# Fitting a helical minibinder to ribose-5-phosphate isomerase B

The site on the probable ribose-5-phosphate isomerase B of Mycoplasma pneumoniae mixes hydrophobic side chains with amides, carboxylates and backbone groups, spread over strands, loops and helices. A binder has to cover the greasy parts without stripping water from polar groups that it cannot partner.

Target sequence: MQMNHPIYIASDHTGLELKSLVIKHLEQQKLQVIDLGPTELDPLDDYPDYAFLLAQTMQANPNSLGILICGTGVGVCMAANKAKGILAALVVDSKTAALARQHDDANVLCLSSRFVVPEENIKIVDEFLQAQFEGGRHSKRVGKIIAYEREK

Starting minibinder, 72 residues: SREERIAYYKRMFKKNEKKLRKLLRQLLKVDLKSGGKPSKKAKKRMAKLKRQIKKTIRKLNMYWNRLMKALQ

Modelled complex:
Amino acid sequence: MQMNHPIYIASDHTGLELKSLVIKHLEQQKLQVIDLGPTELDPLDDYPDYAFLLAQTMQANPNSLGILICGTGVGVCMAANKAKGILAALVVDSKTAALARQHDDANVLCLSSRFVVPEENIKIVDEFLQAQFEGGRHSKRVGKIIAYEREK
Amino acid sequence: SREERIAYYKRMFKKNEKKLRKLLRQLLKVDLKSGGKPSKKAKKRMAKLKRQIKKTIRKLNMYWNRLMKALQ
Repeated sequence: MQMNHPIYIASDHTGLELKSLVIKHLEQQKLQVIDLGPTELDPLDDYPDYAFLLAQTMQANPNSLGILICGTGVGVCMAANKAKGILAALVVDSKTAALARQHDDANVLCLSSRFVVPEENIKIVDEFLQAQFEGGRHSKRVGKIIAYEREK
Repeated sequence: SREERIAYYKRMFKKNEKKLRKLLRQLLKVDLKSGGKPSKKAKKRMAKLKRQIKKTIRKLNMYWNRLMKALQ
């Protein structure tokens, strides 16, 4: 992988252990990963806050990728998709992970800490990061999403 | 030495990572409190925080690149 772009990662309280495993995995591959938190348990944590923190960072650093973790992955995905320039994808199966990048130009990967085992989540991360947007006919469909967001 | 440089770059990367988390939480707090209609004072503070965030991101990239070079 010839990626020079940082990978930002955040989770809610349910994803602390998985986040640590993903960070370790990416560091072993010499990929730039930046942990946006939390670094310790905070029982008052709200998953939308971490999704917004990650989105704001990516908006300040174009061409970055993001990883968000919560219990199901659904909440962080919904919150992240409210931010301009974010195309977040919830992926629960490594067989479809690459397609989120290839077909939909997803720039944020959302993972489930409670319903996908860690080994599968690591495979999902690898497949997502190794894939690239294919363009072509997919550009028109993604363009509709971007145009709709811009109007708001 | 090489090992001392590696330790320094790791330390500086972690320091700036922590600073980034702090700045982002401050920005988010102002943004959420404003509810989409920030006051003139809030807009000015948010702009200042965004400049600090970009500077911190540049430092993270710099120390990462130095670390990768030292590990080669």

All structures and binding outcomes here are computational estimates, and none has been measured. Each variant is made from the best design so far, called the template, and compared with it. Target residues are labelled as such, and all other residues belong to the binder.

## 1. W64→F/M68→Q

On helix 2, W64 lies against target K30, L31 and Q32, while M68 grazes target K30. Computed binding goes down. F64 keeps target L31 and Q32 but no longer reaches K30, which Q68 still only brushes. The smaller ring may cover too little surface, though the two mutations are not separated.

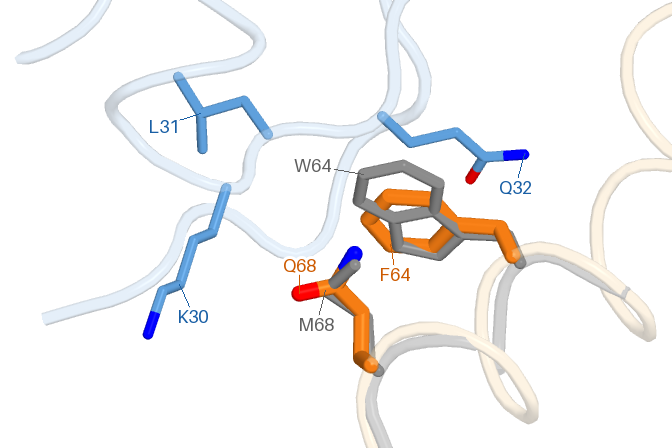
W64→F/M68→Q beside target K30, L31 and Q32, with old side chains gray, new ones orange and target residues blue. These views use one predicted model apiece and draw its polar contacts as dashes; a bond that most other predictions lack is treated as absent in the text.

## 2. F13→S/W64→L

F13, on helix 1, rests on target Q32 and I34, and W64 covers target K30 through Q32. The pair brings a large predicted loss, and the binder has no reliable placement. Removing both aromatic rings probably takes away too much packing surface.

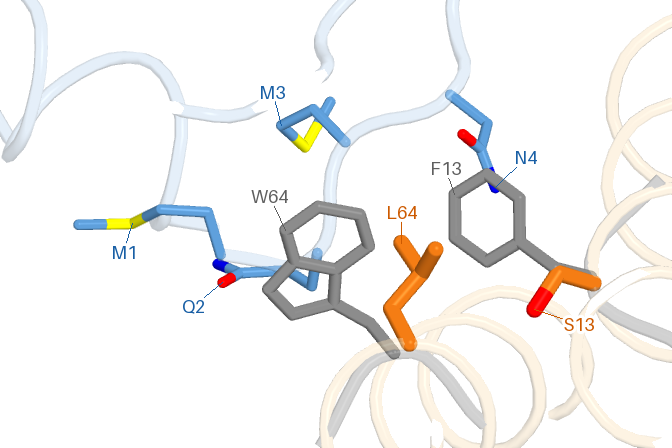
F13→S/W64→L with target M1, Q2, M3 and N4, the template overlaid on the variant's pose.

## 3. L24→A/L60→H

L24 on helix 1 touches target L36, and L60 on helix 2 touches target I34. These mutations are expected to enhance affinity, and the variant becomes the template. A24 now meets target L53, while H60 keeps target I34 and adds packing and a hydrogen bond with target Q32. F13 loses its contacts. Alanine may let helix 1 settle closer, and histidine may suit a partly polar spot, but neither can be credited alone.

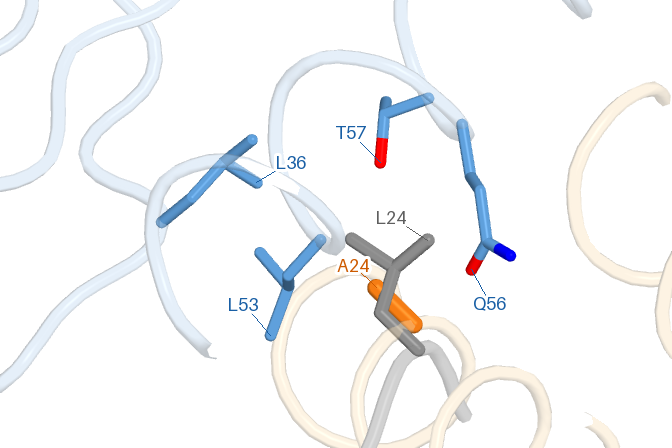
L24→A among target L36, L53, Q56 and T57.

## 4. K19→R/H60→F

K19 on helix 1 has no lasting target contact, whereas H60 hydrogen-bonds to target Q32 and rests on target I34. Computed binding falls sharply, and no dependable pose emerges. Since the change at 19 is conservative, the likelier cause is the larger phenyl ring fitting poorly at 60.

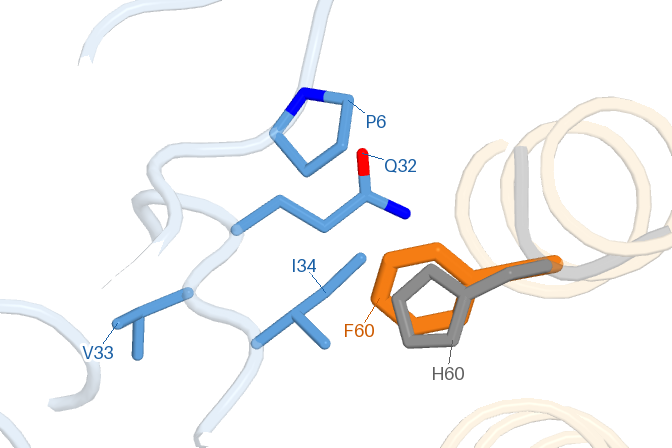
H60→F beside target P6, Q32, V33 and I34.

## 5. K37→H/N61→S

K37 sits in the loop without a steady partner, and binder N61, on helix 2, hydrogen-bonds to target Q32. The result is a slight predicted gain, and both mutations enter the template. S61 keeps the bond, and H37 stays unengaged. Elsewhere, I57 gains target Y8, W64 gains target E27, and L20 trades target T57 for I34. A small resettling of the helices may account for the difference.

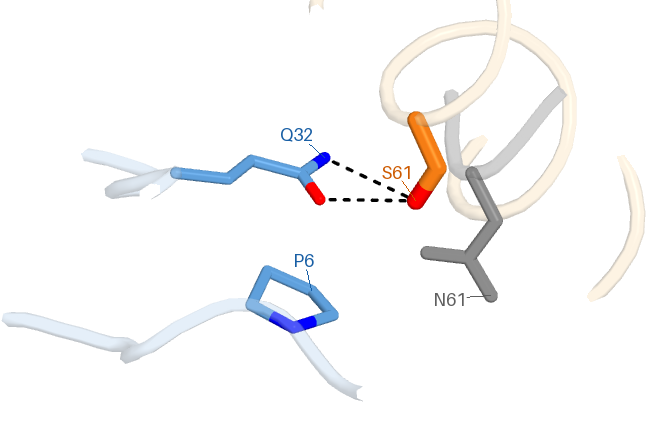
Binder N61→S near target P6 and Q32.

## 6. Q26→K/S61→N

Q26 on helix 1 makes no stable contact, and S61 bonds to target Q32. Predicted affinity is about the same, so the template stands. Asparagine preserves that bond. K14 gains a salt bridge with target E27, while E17 loses its hydrogen bond to the backbone of target D35, changes that may offset each other.

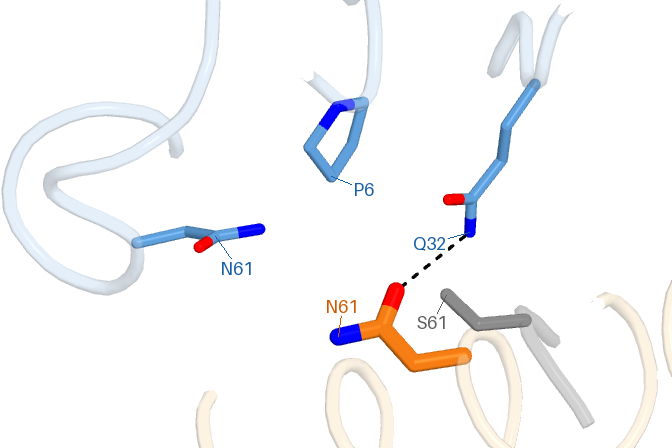
Binder S61→N with target P6, Q32 and N61.

## 7. E17→D/K54→I

E17 on helix 1 lies against target D35 and bonds to its backbone, while K54 on helix 2 skims target A60. A large predicted loss follows, with no trustworthy pose. Aspartate may be too short to sit as glutamate does, or isoleucine may suit the edge of the interface poorly.

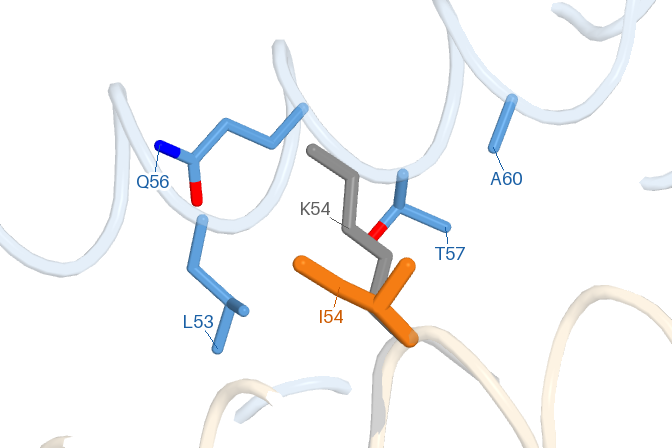
K54→I near target L53, Q56, T57 and A60, with the template superposed on the variant.

## 8. L28→V/W64→R

L28 on helix 1 contacts target D49, F52 and L53, and its backbone bonds to target Q56. W64 spans target E27, K30, L31 and Q32. The mutations are expected to reduce affinity greatly, and the binder's position becomes uncertain. Valine has less reach and favors helices less, while arginine lacks the indole's broad face, so both ends of the interface probably suffer.

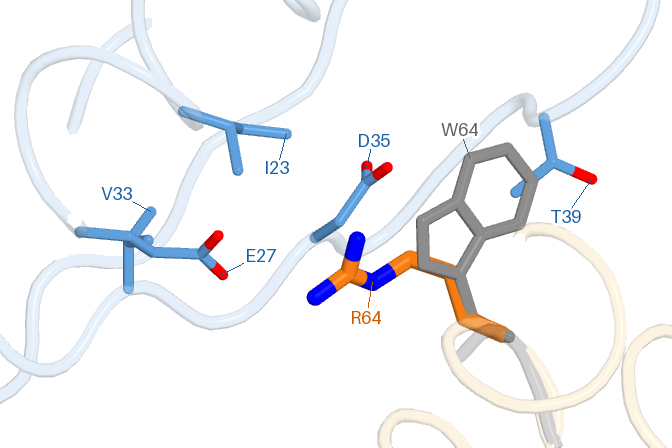
W64→R with target I23, E27, V33, D35 and T39, the template overlaid on the variant's pose.

## 9. H60→I/S61→N

H60 and S61 both hydrogen-bond to target Q32, and H60 also touches target I34. Computed binding holds roughly steady, and the template is kept. I60 retains only target I34, binder N61 bonds to target Q32, and R25 gains a salt bridge with target D42. The histidine's bond appears dispensable, or else is compensated here.

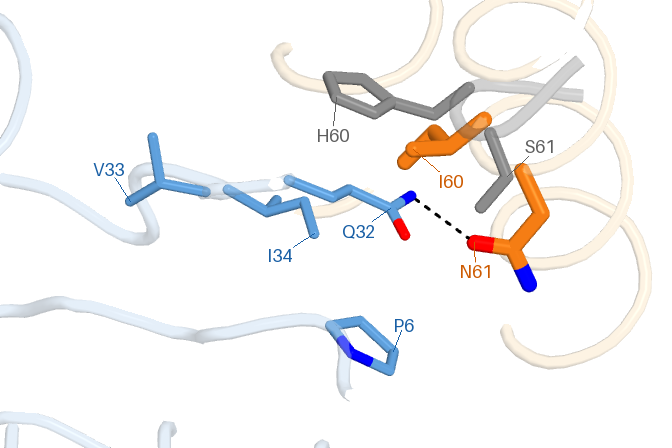
H60→I/S61→N beside target P6, Q32, V33 and I34.

## 10. E17→Y/L28→F

E17 engages target D35, and L28 sits against target D49, F52 and L53. Computed binding goes down steeply. The binder shifts, leaving Y17 on target I34 without the backbone bond and F28 on target D49 and Y50. L20 leaves target I34 and L36. One or both rings may be too bulky for the original seating of helix 1.

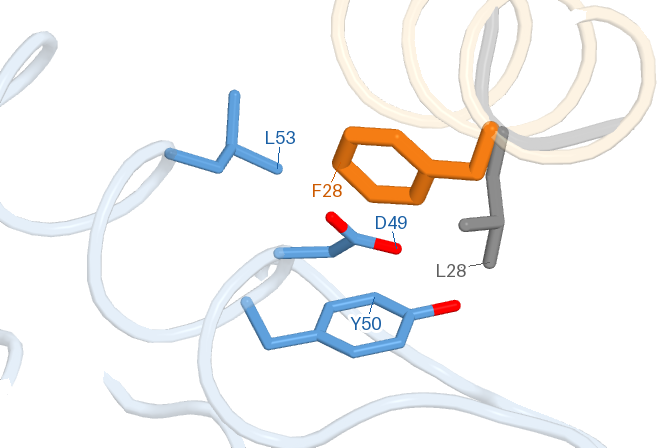
L28→F near target D49, Y50 and L53, with the template superposed on the variant.

## 11. D31→K/S61→N

D31 on helix 1 hydrogen-bonds to target Q56, as S61 does to target Q32. Expected affinity hardly moves, and neither mutation is kept. K31 only brushes target Q56, but the backbone of A24 now bonds to that residue, perhaps making up the difference. Binder N61 again partners target Q32.

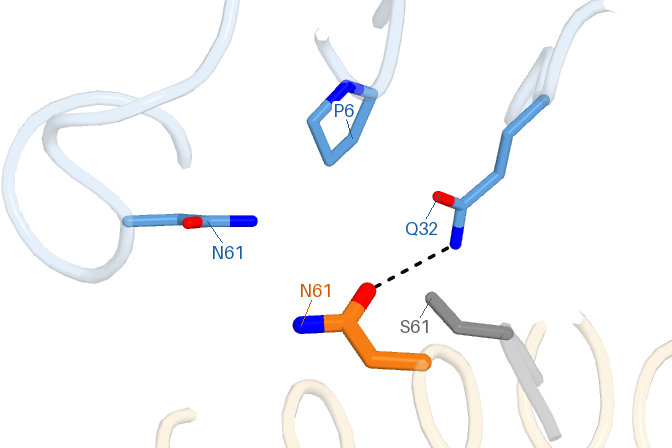
Binder S61→N alongside target P6, Q32 and N61.

## 12. R21→M/I57→M

R21 on helix 1 bonds to the backbone of target D35 and lies along target D35, L36 and T39. I57 on helix 2 touches target Y8, I34 and N61. The predicted loss is large, and the complex has no well-defined arrangement. Methionine cannot donate arginine's hydrogen bond, and it may pack less snugly than branched isoleucine. Either change could be responsible.

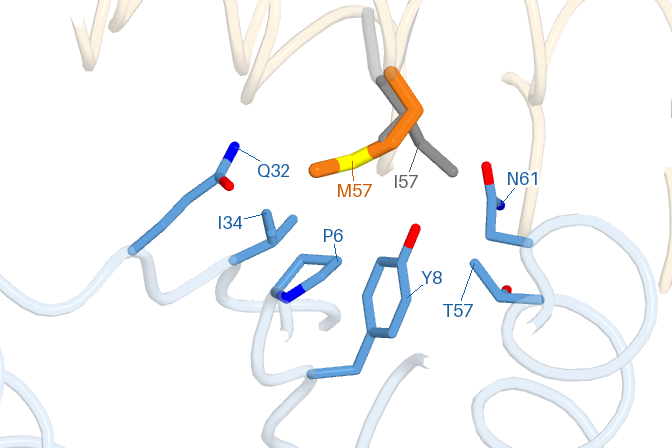
I57→M among target P6, Y8, Q32, I34, T57 and N61.

## 13. R25→E/W64→L

R25 on helix 1 lightly touches target Y50 and L53, while W64 covers target E27 and K30 through Q32. Computed binding drops heavily, without a reliable pose. Loss of the indole is again a plausible cause, although E25 also adds negative charge near an acidic part of the target.

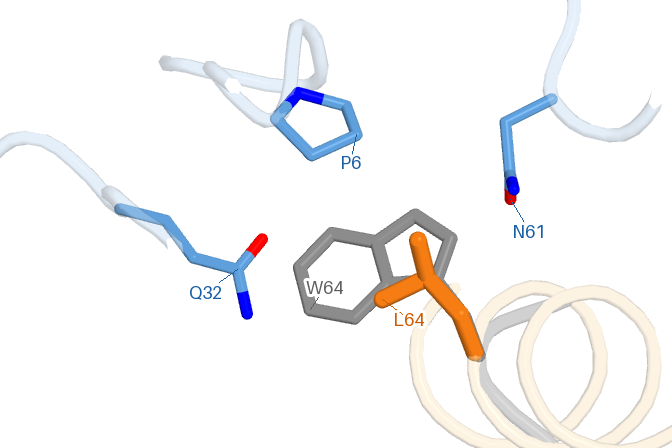
W64→L with target P6, Q32 and N61, the template overlaid on the variant's pose.

## 14. M68→Q/K69→E

Near the end of helix 2, M68 rests on target K30 and K69 has no regular partner. Predicted affinity is essentially unchanged, and the template stays. Q68 makes only glancing contact with target K30. This tolerance suggests that W64→F was the costly mutation in variant 1.

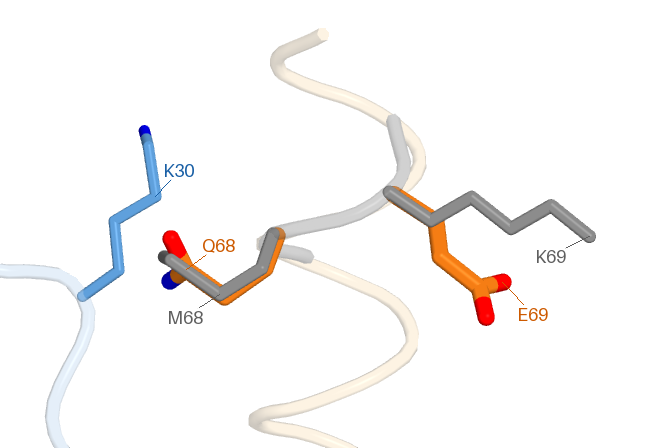
M68→Q/K69→E beside target K30.

## 15. D31→K/H60→L

D31 bonds to target Q56, and H60 engages target Q32 and I34. Computed binding stays about level, so neither mutation is adopted. K31 grazes target Q56 and Q59, L60 keeps only target I34, and S61 also loses its bond to target Q32. Since leucine can return at little predicted cost, A24 may have mattered more in variant 3.

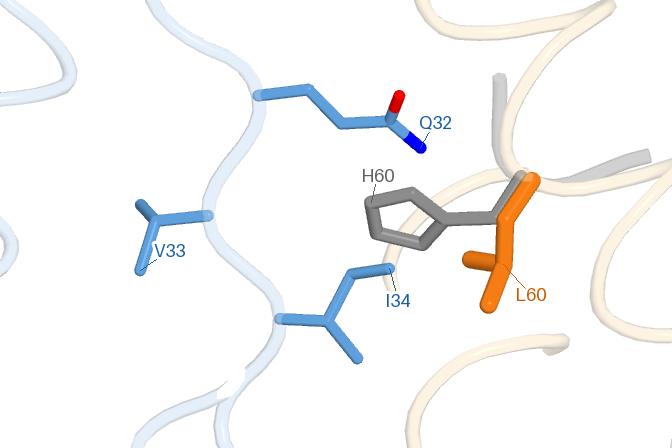
H60→L against target Q32, V33 and I34.

## 16. L32→Y/L71→E

L32 on helix 1 scarcely reaches target D49, and L71 on helix 2 has no persistent contact. Computed binding goes up slightly, making this the new template. Y32 hydrogen-bonds to target D49 and lies against target D49 and F52, while L28 gives up target F52 and L53. E71 just reaches target K30. Tyrosine's hydroxyl and ring seem well matched to a carboxylate beside an aromatic residue, though weak charge attraction from E71 could contribute.

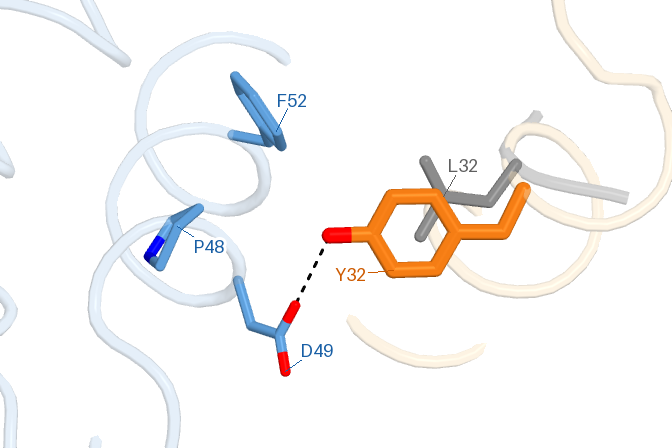
L32→Y beside target P48, D49 and F52.

## 17. H60→Y/W64→F

H60 contacts target Q32 and I34, next to W64 on target E27 and K30 through Q32. This pair is expected to reduce affinity substantially. Y60 keeps the packing but moves its hydrogen bond to the backbone of target V33, and F64 loses target E27 and K30. Reduced coverage at 64 echoes variant 1, and a larger ring at 60 may add to the cost.

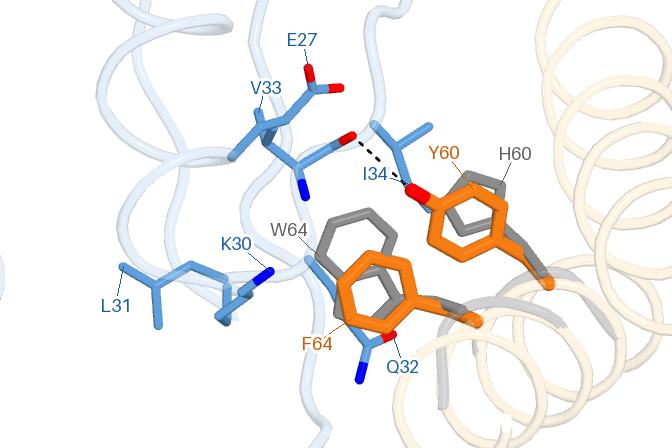
H60→Y/W64→F with target E27, K30, L31, Q32, V33 and I34.

## 18. L28→T/H60→L

In this template, L28 touches target D49, and H60 meets target Q32 and I34. The outcome is a large predicted loss. T28 still contacts target D49 and L60 target I34, but the binder moves and L27 leaves target Q56. Because L60 is tolerated in variant 15, suspicion falls on threonine, which is short, polar and a poorer helix former.

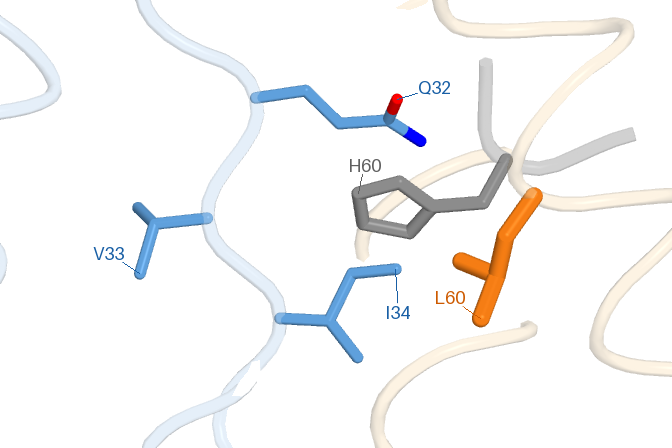
H60→L near target Q32, V33 and I34.

## 19. E17→R/H60→I

E17 bonds to the backbone of target D35 despite their like charges, and H60 sits on target Q32 and I34. Computed binding goes far down, with no credible placement. I60 is tolerated in variant 9, which points toward R17. Charge reversal should relieve the repulsion, so side-chain fit may matter more here.

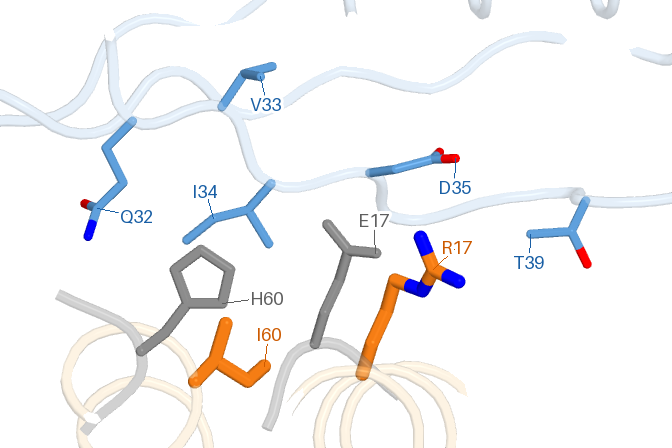
E17→R/H60→I with target Q32, V33, I34, D35 and T39.

## The resulting design

The best design is variant 16, which carries L24→A/L32→Y/K37→H/L60→H/N61→S/L71→E and shows a large predicted gain over the start.

Final sequence: SREERIAYYKRMFKKNEKKLRKLARQLLKVDYKSGGHPSKKAKKRMAKLKRQIKKTIRKHSMYWNRLMKAEQ

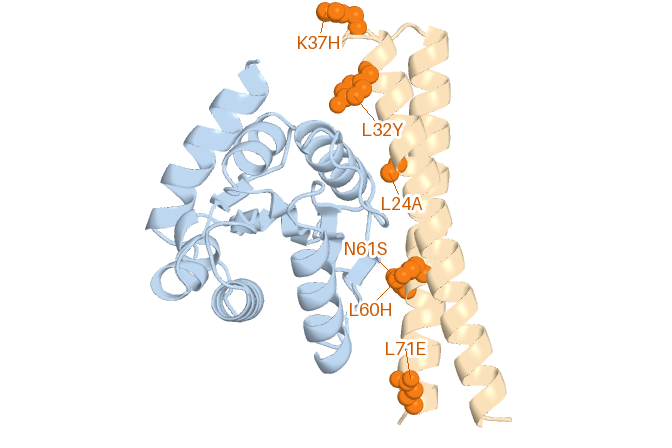
The whole final complex, with the target pale blue, the binder pale orange and side chains that differ from the start as orange spheres.

## What this target wants from a binder

On helix 2, the predictions favor tryptophan at 64, spread across target E27 and K30 through Q32. Every variant that replaces it loses computed binding, although each carries a second mutation. They also favor branched, hydrophobic I57 against target Y8 and I34, and a medium-sized residue at 60, where histidine, leucine or isoleucine can cover target I34. Serine or asparagine at 61 can partner target Q32.

On helix 1, the favored arrangement has E17 and R21 hydrogen-bonding to the backbone of target D35, L20 on target I34, a small residue at 24, leucine at 28, and tyrosine at 32 against target D49 and F52. Binder positions 26, 31, 68 and 69 appear more forgiving.

The predictions argue against replacing W64, putting phenylalanine or tyrosine at 60, using β-branched or aromatic residues at 28, exchanging E17 for aspartate, tyrosine or arginine, and turning both R21 and I57 into methionine.